Scientist: The target is a thioesterase family protein from Actinomycetes: MSEYDDLTRVRRTDGATGEGGERATYVGALGDAWSIGAAVNGGAVLSVIGAALSDLFGDRHPDPLSVSAVYLAPGTDGPCDITIDVHRRGGRTSVASATLSQDGTEKVRVLATYTDLDLWTGETHLAGEQPAIPSPEDCFGRESAPDGGPEQPPLTHRLDLRFDPACIGWAVGKPSGQGMLQAQIALADGRDWDAVSLLLAADALVPTTFDLGIPGWAPTVELTVHVRAKPAPGHLHVRHATRFMTGGLFEEDAEVWDSAGTLVAQARQLAMVPKDAR

The starting minibinder is: DEDEKAMKEIIKEFMEAFEELLEESEENDFSFEELLEAIEELVEEYLAKMKEKVKSFPKGNQKYYLKRFRRNIAFIIFQKLWYSLFYDDRDY

Folding the sequences together gives this model.
């Protein structure tokens, strides 16, 4: 059993359907293994919700198409409850809202559209291409760690993060000021990516504010992930970019491409600069 | 091997100096700009030290160990900036 499958293990706790609107409840757990600092990574929390939605819609619409999340409080190690309200079960899509709570405190609220990604066909127009990132062995990642170096946060043991050396100047005191980060990423234990786990992949990098000379935690206000295709096996190629930092707020645009060169996800988030920079 | 051991000794010295820099930064309330400038100066200092040391290595090993050293010290800094700055007093 993979570490990601352990994270996303949820169990349905109700059987009610159809009366005045469909509602479902699930239980799961947020694991310390996915934390950075005192909080569980936001993409990991979103993955738990995403897995519950996949289970609920599973036989017809197992795949996320659009997931919009507002982060209300940090998730922590421990059990969680997920409540889902279904708003539509259609031919190509289903729509639901969901909340994830711990000890009665709502942590994340989601509006999601689920589908079968294999249903979507049509003409293609690409005004961009997969980011040019060196092969994983030439990137800055876990193989750059010295023997006897500092203890790594739990999250970094769950992911094989391979940053393009051209975008990590801040790690030697020289942020580029471009507001761009790109990396190849895989799950560290070799589990393949799938549509639901792209919710994690889209939020797996450090904030772009590091490249703007502002290290530290940049809390997410809102994150919307669009899943475009099921990923091929192998490392994803991910780029985050920020164009505007004003008033203590900034956006990140993310592109996620699979190992075969297919665009598999996009995301936009609004975040706050670290507290010490506000 | 002797080349590896020499590199590891310099990395150890770097880690100690970096820890002292982080303590100084906290005690003197460095701005982010001041911290990053101090980090850059420390990196340049230790890169120069390693560049001098690799001159005693076999020629075929010099580029290999210098590249590894650069990446090793960048990784130490990366982990501290990411992990330490996310710890404790941060909330939404």
């Amino acid at each position: 059993m993979s570490e990601y499958d352990d994270l996303t293990r949820v169990r349905r706790t109700d059987g009610a359907t159809g009366e005045g609107g469909e509602r479902a409840t699930y239980v799961g757990a947020l694991g310390d293994a996915w934390s950075i600092g005192a909080a569980v990574n936001g993409g990991a929390v979103l993955s738990v919700i995403g897995a519950a939605l996949s289970d609920l819609f599973g036989d017809r619409h197992p795949d996320p198409l659009s997931v919009s999340a507002v982060y209300l409080a940090p998730g922590t190690d421990g059990p969680c409850d997920i409540t889902i309200d279904v708003h539509r079960r259609g031919g190509r899509t289903s729509v639901a809202s969901a909340t994830l709570s711990q000890d009665g405190t709502e942590k994340v609220r989601v509006l999601a559209t689920y589908t079968d990604l294999d249903l979507w066909t049509g003409e293609t127009h690409l005004a961009g291409e997969q980011p040019a990132i060196p092969s994983p062995e030439d990137c800055f990642g876990r193989e750059s760690a010295p023997d006897g170096g500092p203890e790594q946060p739990p999250l970094t043991h769950r992911l094989d993060l391979r940053f393009d050396p051209a975008c990590i100047g801040w790690a030697v005191g020289k942020p580029s000021g471009q507001g761009m980060l790109q990396a190849q990423i895989a799950l560290a234990d070799g589990r393949d990516w799938d549509a639901v786990s792209l919710l994690l992949a889209a939020d797996a990098l450090v904030p772009t504010t590091f490249d703007l000379g502002i290290p530290g935690w940049a809390p997410t206000v809102e994150l919307t992930v669009h899943v475009r295709a099921k990923p091929a096996p192998g490392h994803l190629h991910v780029r985050h970019a920020t164009r505007f930092m004003t008033g203590g707020l900034f956006e990140e645009d993310a592109e996620v491409w699979d190992s075969a060169g297919t665009l598999v996800a996009q995301a936009r988030q609004l975040a706050m600069v670290p507290k010490d920079a506000r | 091997d002797e080349d590896e051991k020499a590199m590891k000794e310099i990395i150890k010295e770097f880690m100690e100096a970096f820890e002292e820099l982080l303590e100084e930064s906290e005690e003197n309330d460095f701005s982010f700009e001041e911290l990053l400038e101090a980090i850059e100066e420390l990196v340049e200092e230790y890169l120069a030290k390693m560049k001098e040391k690799v001159k005693s290595f076999p020629k075929g090993n010099q580029k290999y160990y210098l590249k590894r050293f650069r990446r090793n010290i960048a990784f130490i800094i990366f982990q501290k900036l990411w992990y330490s700055l996310f710890y404790d007093d941060r909330d939404y």

Colleague: All the structures and rankings here come from prediction, and no affinity is measured.

Scientist: What does R71K/I77P do to the binder?

Colleague: It ranks far lower, and the model cannot place it reliably. In the starting design, our template, R71 hydrogen-bonds to the target's backbone at D138 and C139, while I77 rests on target A171. Lysine may not reproduce those bonds, and proline probably disrupts helix 3.

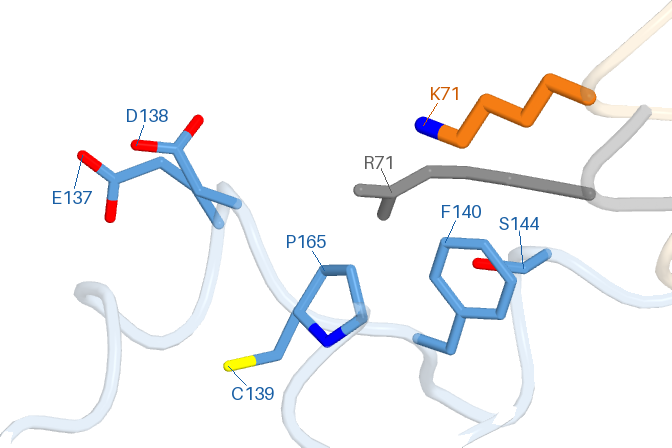
R71K near target D138 and C139, with the old side chain gray, the new one orange and target residues blue. In every panel, a dashed line is a polar contact in that particular model; the discussion ignores those that don't recur across predictions.

Scientist: And Q79Y/D91F?

Colleague: Predicted affinity is about level, so the template stays. In helix 3, Y79 keeps glutamine's contact with target Q152 and adds P153 and T156, without evident benefit. Loop position 91 only grazes the target either way.

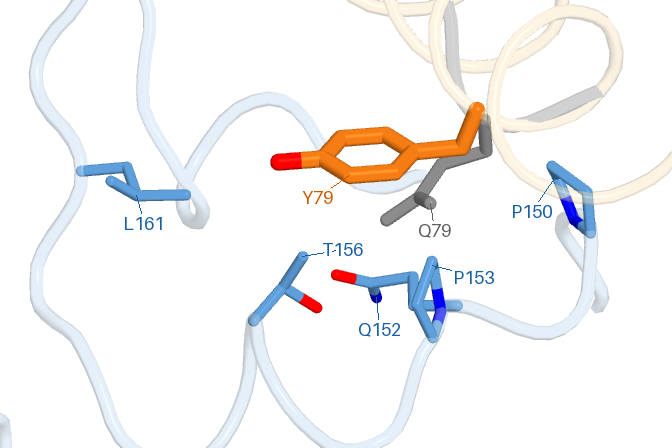
Q79Y near target Q152, P153 and T156.

Scientist: What about L85S/F86E, near the end of helix 3?

Colleague: It ranks about the same and is not kept. E86 gives up phenylalanine's contacts with target I36, P207 and F210. However, S85 hydrogen-bonds to the target's W217 backbone, and binder D88 gains a salt bridge to target K275, which may compensate.

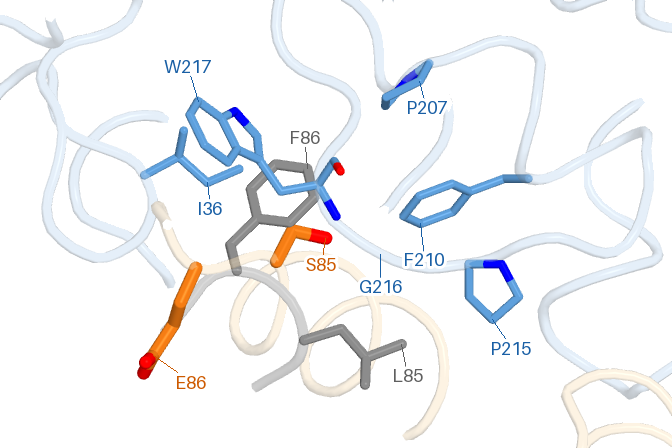
L85S/F86E near target F210, P215 and W217.

Scientist: How does L36N/D91N fare?

Colleague: It is predicted to bind better and becomes the template. In helix 2, leucine lies against target G173, P175 and G213. Asparagine keeps the P175 contact and hydrogen-bonds to the G213 backbone, so a small polar group seems to suit this loop. N91 remains peripheral, though removing a charge there could also contribute.

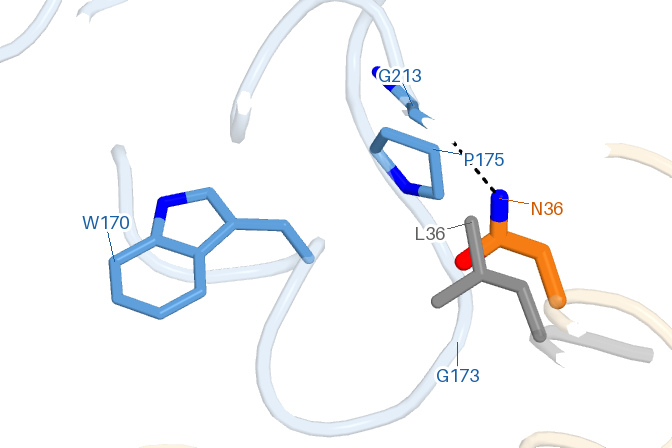
L36N near target G173, P175 and G213.

Scientist: What happens with L81I/Y87R?

Colleague: Predicted affinity is lower, so we drop it. I81 still meets target P215 and adds F210, but loses leucine's backbone hydrogen bond with G216. R87 finds no lasting partner, whereas tyrosine touches target G37, A38 and W217 and bonds to the A39 backbone. Either loss could matter.

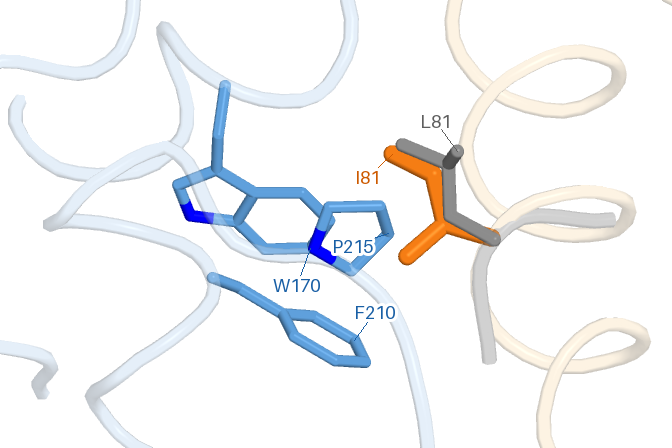
L81I near target F210 and P215.

Scientist: And E44I/I76Y?

Colleague: The ranking hardly moves, and the template stands. Binder position 44 goes from brushing target K174 to no persistent contact. Y76 lies along target P146 and P150 as isoleucine does, and also reaching G149 brings no apparent advantage.

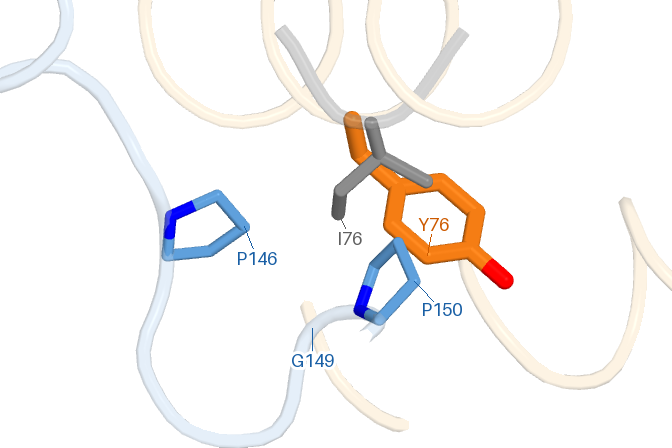
I76Y near target P146, G149 and P150.

Scientist: What comes of Q79S/W82Y?

Colleague: This mutant ranks higher and is our new template. Glutamine only skims the target, while S79 touches its P150 and hydrogen-bonds to Q152. Y82 trades tryptophan's contacts with target I36, L161 and V206 for W170, I214 and P215, keeps F210, and makes a backbone hydrogen bond with G216. Smaller side chains may seat helix 3 better, but neither earns the credit alone.

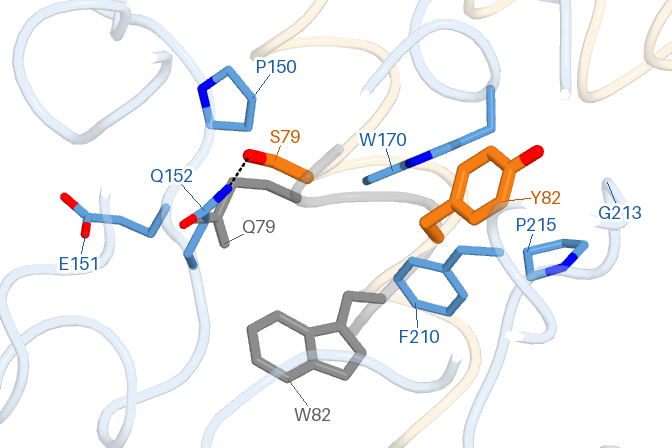
Q79S/W82Y near target Q152, W170, F210 and P215.

Scientist: How about R71E/I77M?

Colleague: It is predicted to bind much worse and is discarded. E71 loses arginine's hydrogen bonds to the target's D138 and C139 backbone, along with the F140 contact. Glutamate cannot donate such bonds and brings negative charge near D138. That is a plausible cause, although M77 also changes things, extending from target A171 to V172.

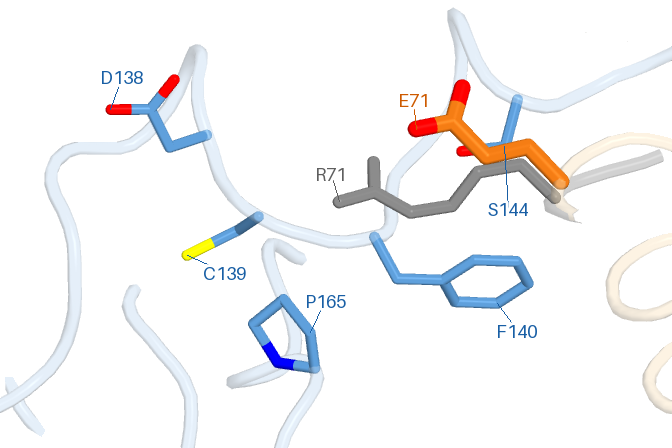
R71E near target D138, C139 and F140.

Scientist: What does N36G/A74T/F78A/Y82F give?

Colleague: A far lower rank, so the template holds. Binder F78 sits among target F140, F163, W170, V206 and F210, and alanine retains only W170, probably leaving a hydrophobic gap. G36 and F82 also lose the hydrogen bonds to target G213 and G216, respectively, while T74 shifts from target A171 to V172. Their effects cannot be separated.

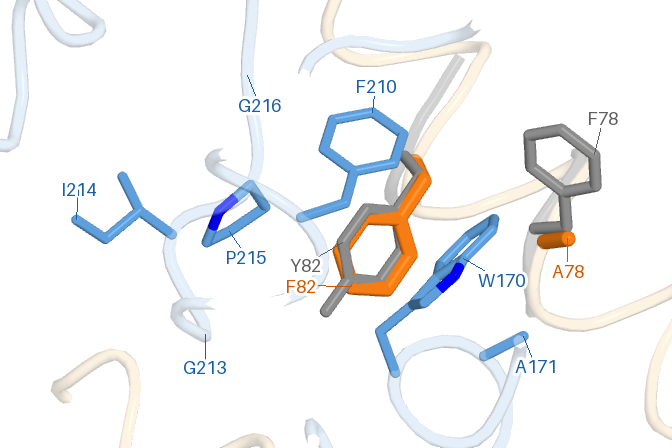
F78A/Y82F near target W170, F210 and P215.

Scientist: And N36Q/E44D/A74S/F86Y?

Colleague: Predicted affinity falls, and we keep none of these. The longer Q36 misses the bond to the target's G213 backbone, and S74 keeps target F140 but loses A171. Those look likelier causes than D44, which forfeits only a faint contact, or Y86, which keeps all of phenylalanine's partners.

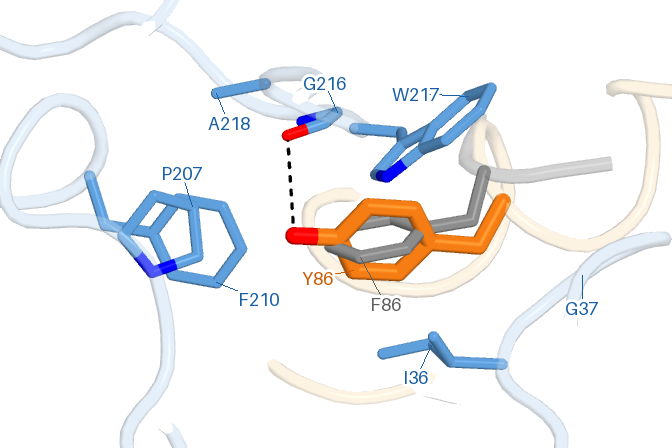
F86Y near target I36, P207, F210 and W217.

Scientist: Where does N36K/N72K/Y83F/L85M land?

Colleague: It ranks far below the template, which stays. No trustworthy binding arrangement emerges, so the cause is uncertain. The lysines replace asparagines that hydrogen-bond to the target's backbone at G213 and S144. The other mutations alter binder Y83, beside target Q152 and P153, and L85, against target P215.

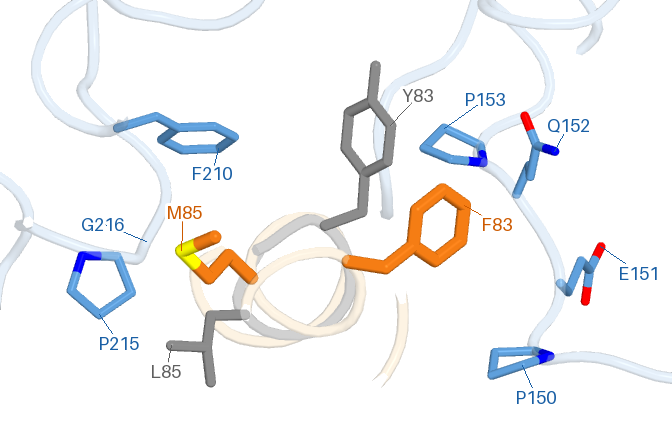
Y83F/L85M near target Q152, P153 and P215.

Scientist: What about I76F/I77F?

Colleague: Predicted affinity is much lower, so both isoleucines remain. F76 moves from target P146 to P150, and F77 spreads from A171 onto V172. The binder's K8 and E40 also lose contacts with target D147 and G173. The rings may dislodge neighboring helices, but tyrosine is tolerated at 76 in an earlier template, so bulk there is an incomplete explanation.

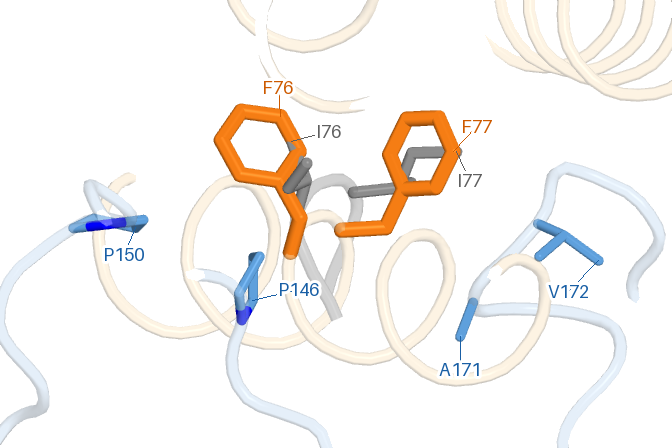
I76F/I77F near target P146, P150, A171 and V172.

Scientist: And A74R/Y83F?

Colleague: It ranks far lower, with no dependable placement, and is set aside. Binder A74 fits against target F140 and A171, where arginine probably lacks room. Yet Y83F appears in both this and the other unplaced mutant from this template, so losing that hydroxyl may matter too.

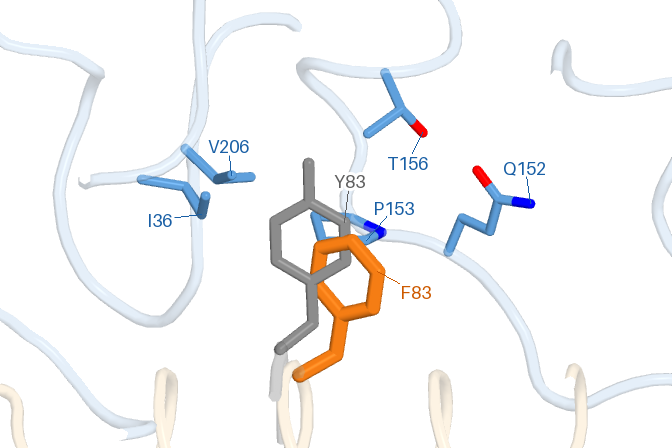
Y83F near target I36, Q152, P153 and T156.

Scientist: How does E40A/F75Y/K80G/F86Y do?

Colleague: Predicted affinity is higher, making this the template. Y75 keeps phenylalanine's contacts, including target F140 and P146, adds G141 and R142, and hydrogen-bonds to Q152. A40 still touches target G173 and K174, G80 largely releases P150, and Y86 loses F210. The new bond is an appealing explanation, though F75Y is not tested alone.

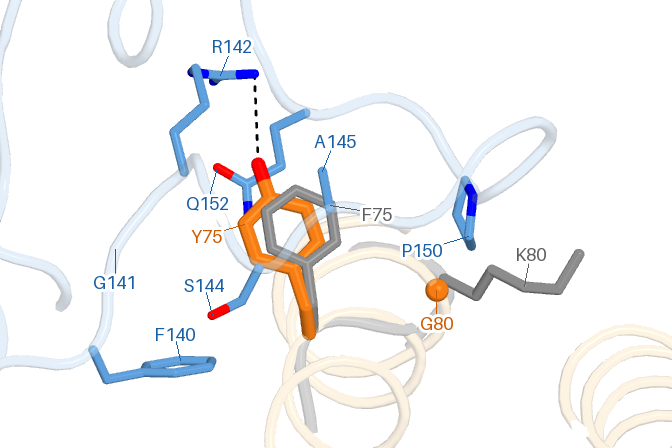
F75Y/K80G near target F140, R142, P150 and Q152.

Scientist: What does S31T/F32S do?

Colleague: It is predicted to bind worse and is not adopted. Binder position 31 has no stable target contact with either residue. F32 in helix 2 covers target I214, P215, D276 and A277, a patch serine scarcely reaches, so lost hydrophobic contact is the likely reason.

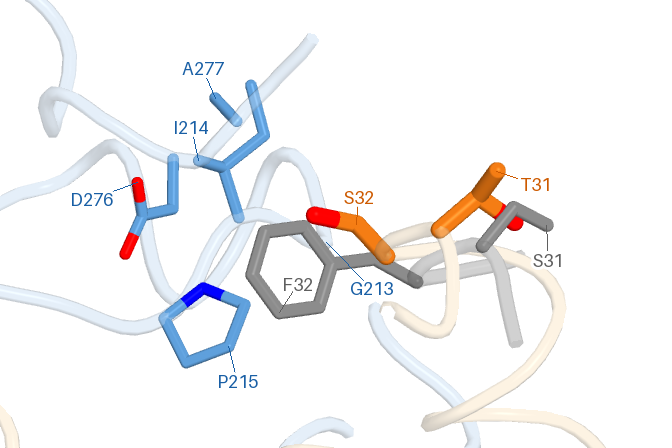
S31T/F32S near target I214, P215, D276 and A277.

Scientist: Which design is best overall?

Colleague: The one carrying L36N/E40A/F75Y/Q79S/K80G/W82Y/F86Y/D91N. It ranks far higher than the start, with a confidently predicted interface: DEDEKAMKEIIKEFMEAFEELLEESEENDFSFEELNEAIAELVEEYLAKMKEKVKSFPKGNQKYYLKRFRRNIAYIIFSGLYYSLYYDDRNY

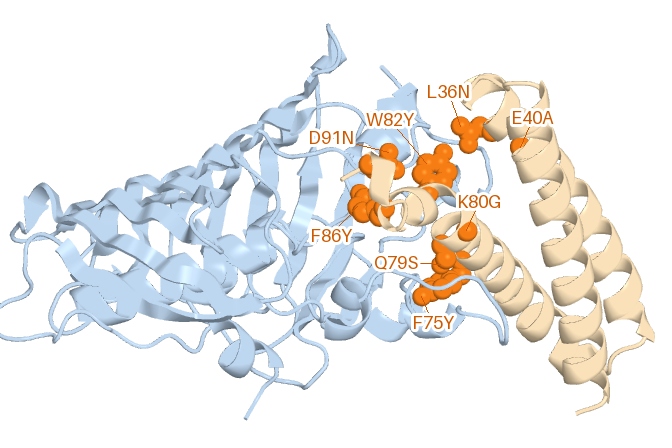
The final complex, with the target pale blue, the binder pale orange and side chains that differ from the start as orange spheres.

Scientist: So what does this target want from a binder?

Colleague: The predictions favor aromatic residues along helix 3: Y75 against the target's F140 to P146 stretch, F78 in its aromatic cluster, Y82 by its W170 and P215, and Y83 by its P153. In helix 2, F32 supplies a hydrophobic cover for target I214 and P215.

Around these, they favor well-placed hydrogen bonds: binder N36, R71 and N72 to the target's backbone, and Y75 and S79 to its Q152. Binder position 74 seems best as alanine and 77 as isoleucine, while 44, 86 and 91 appear more forgiving.

They disfavor proline within helix 3, bulk at 74, shrinking F32 or F78, and replacing the residues that bond to the target's backbone. Extra contacts alone do not ensure a higher rank, and because mutations come in groups, each preference remains an inference.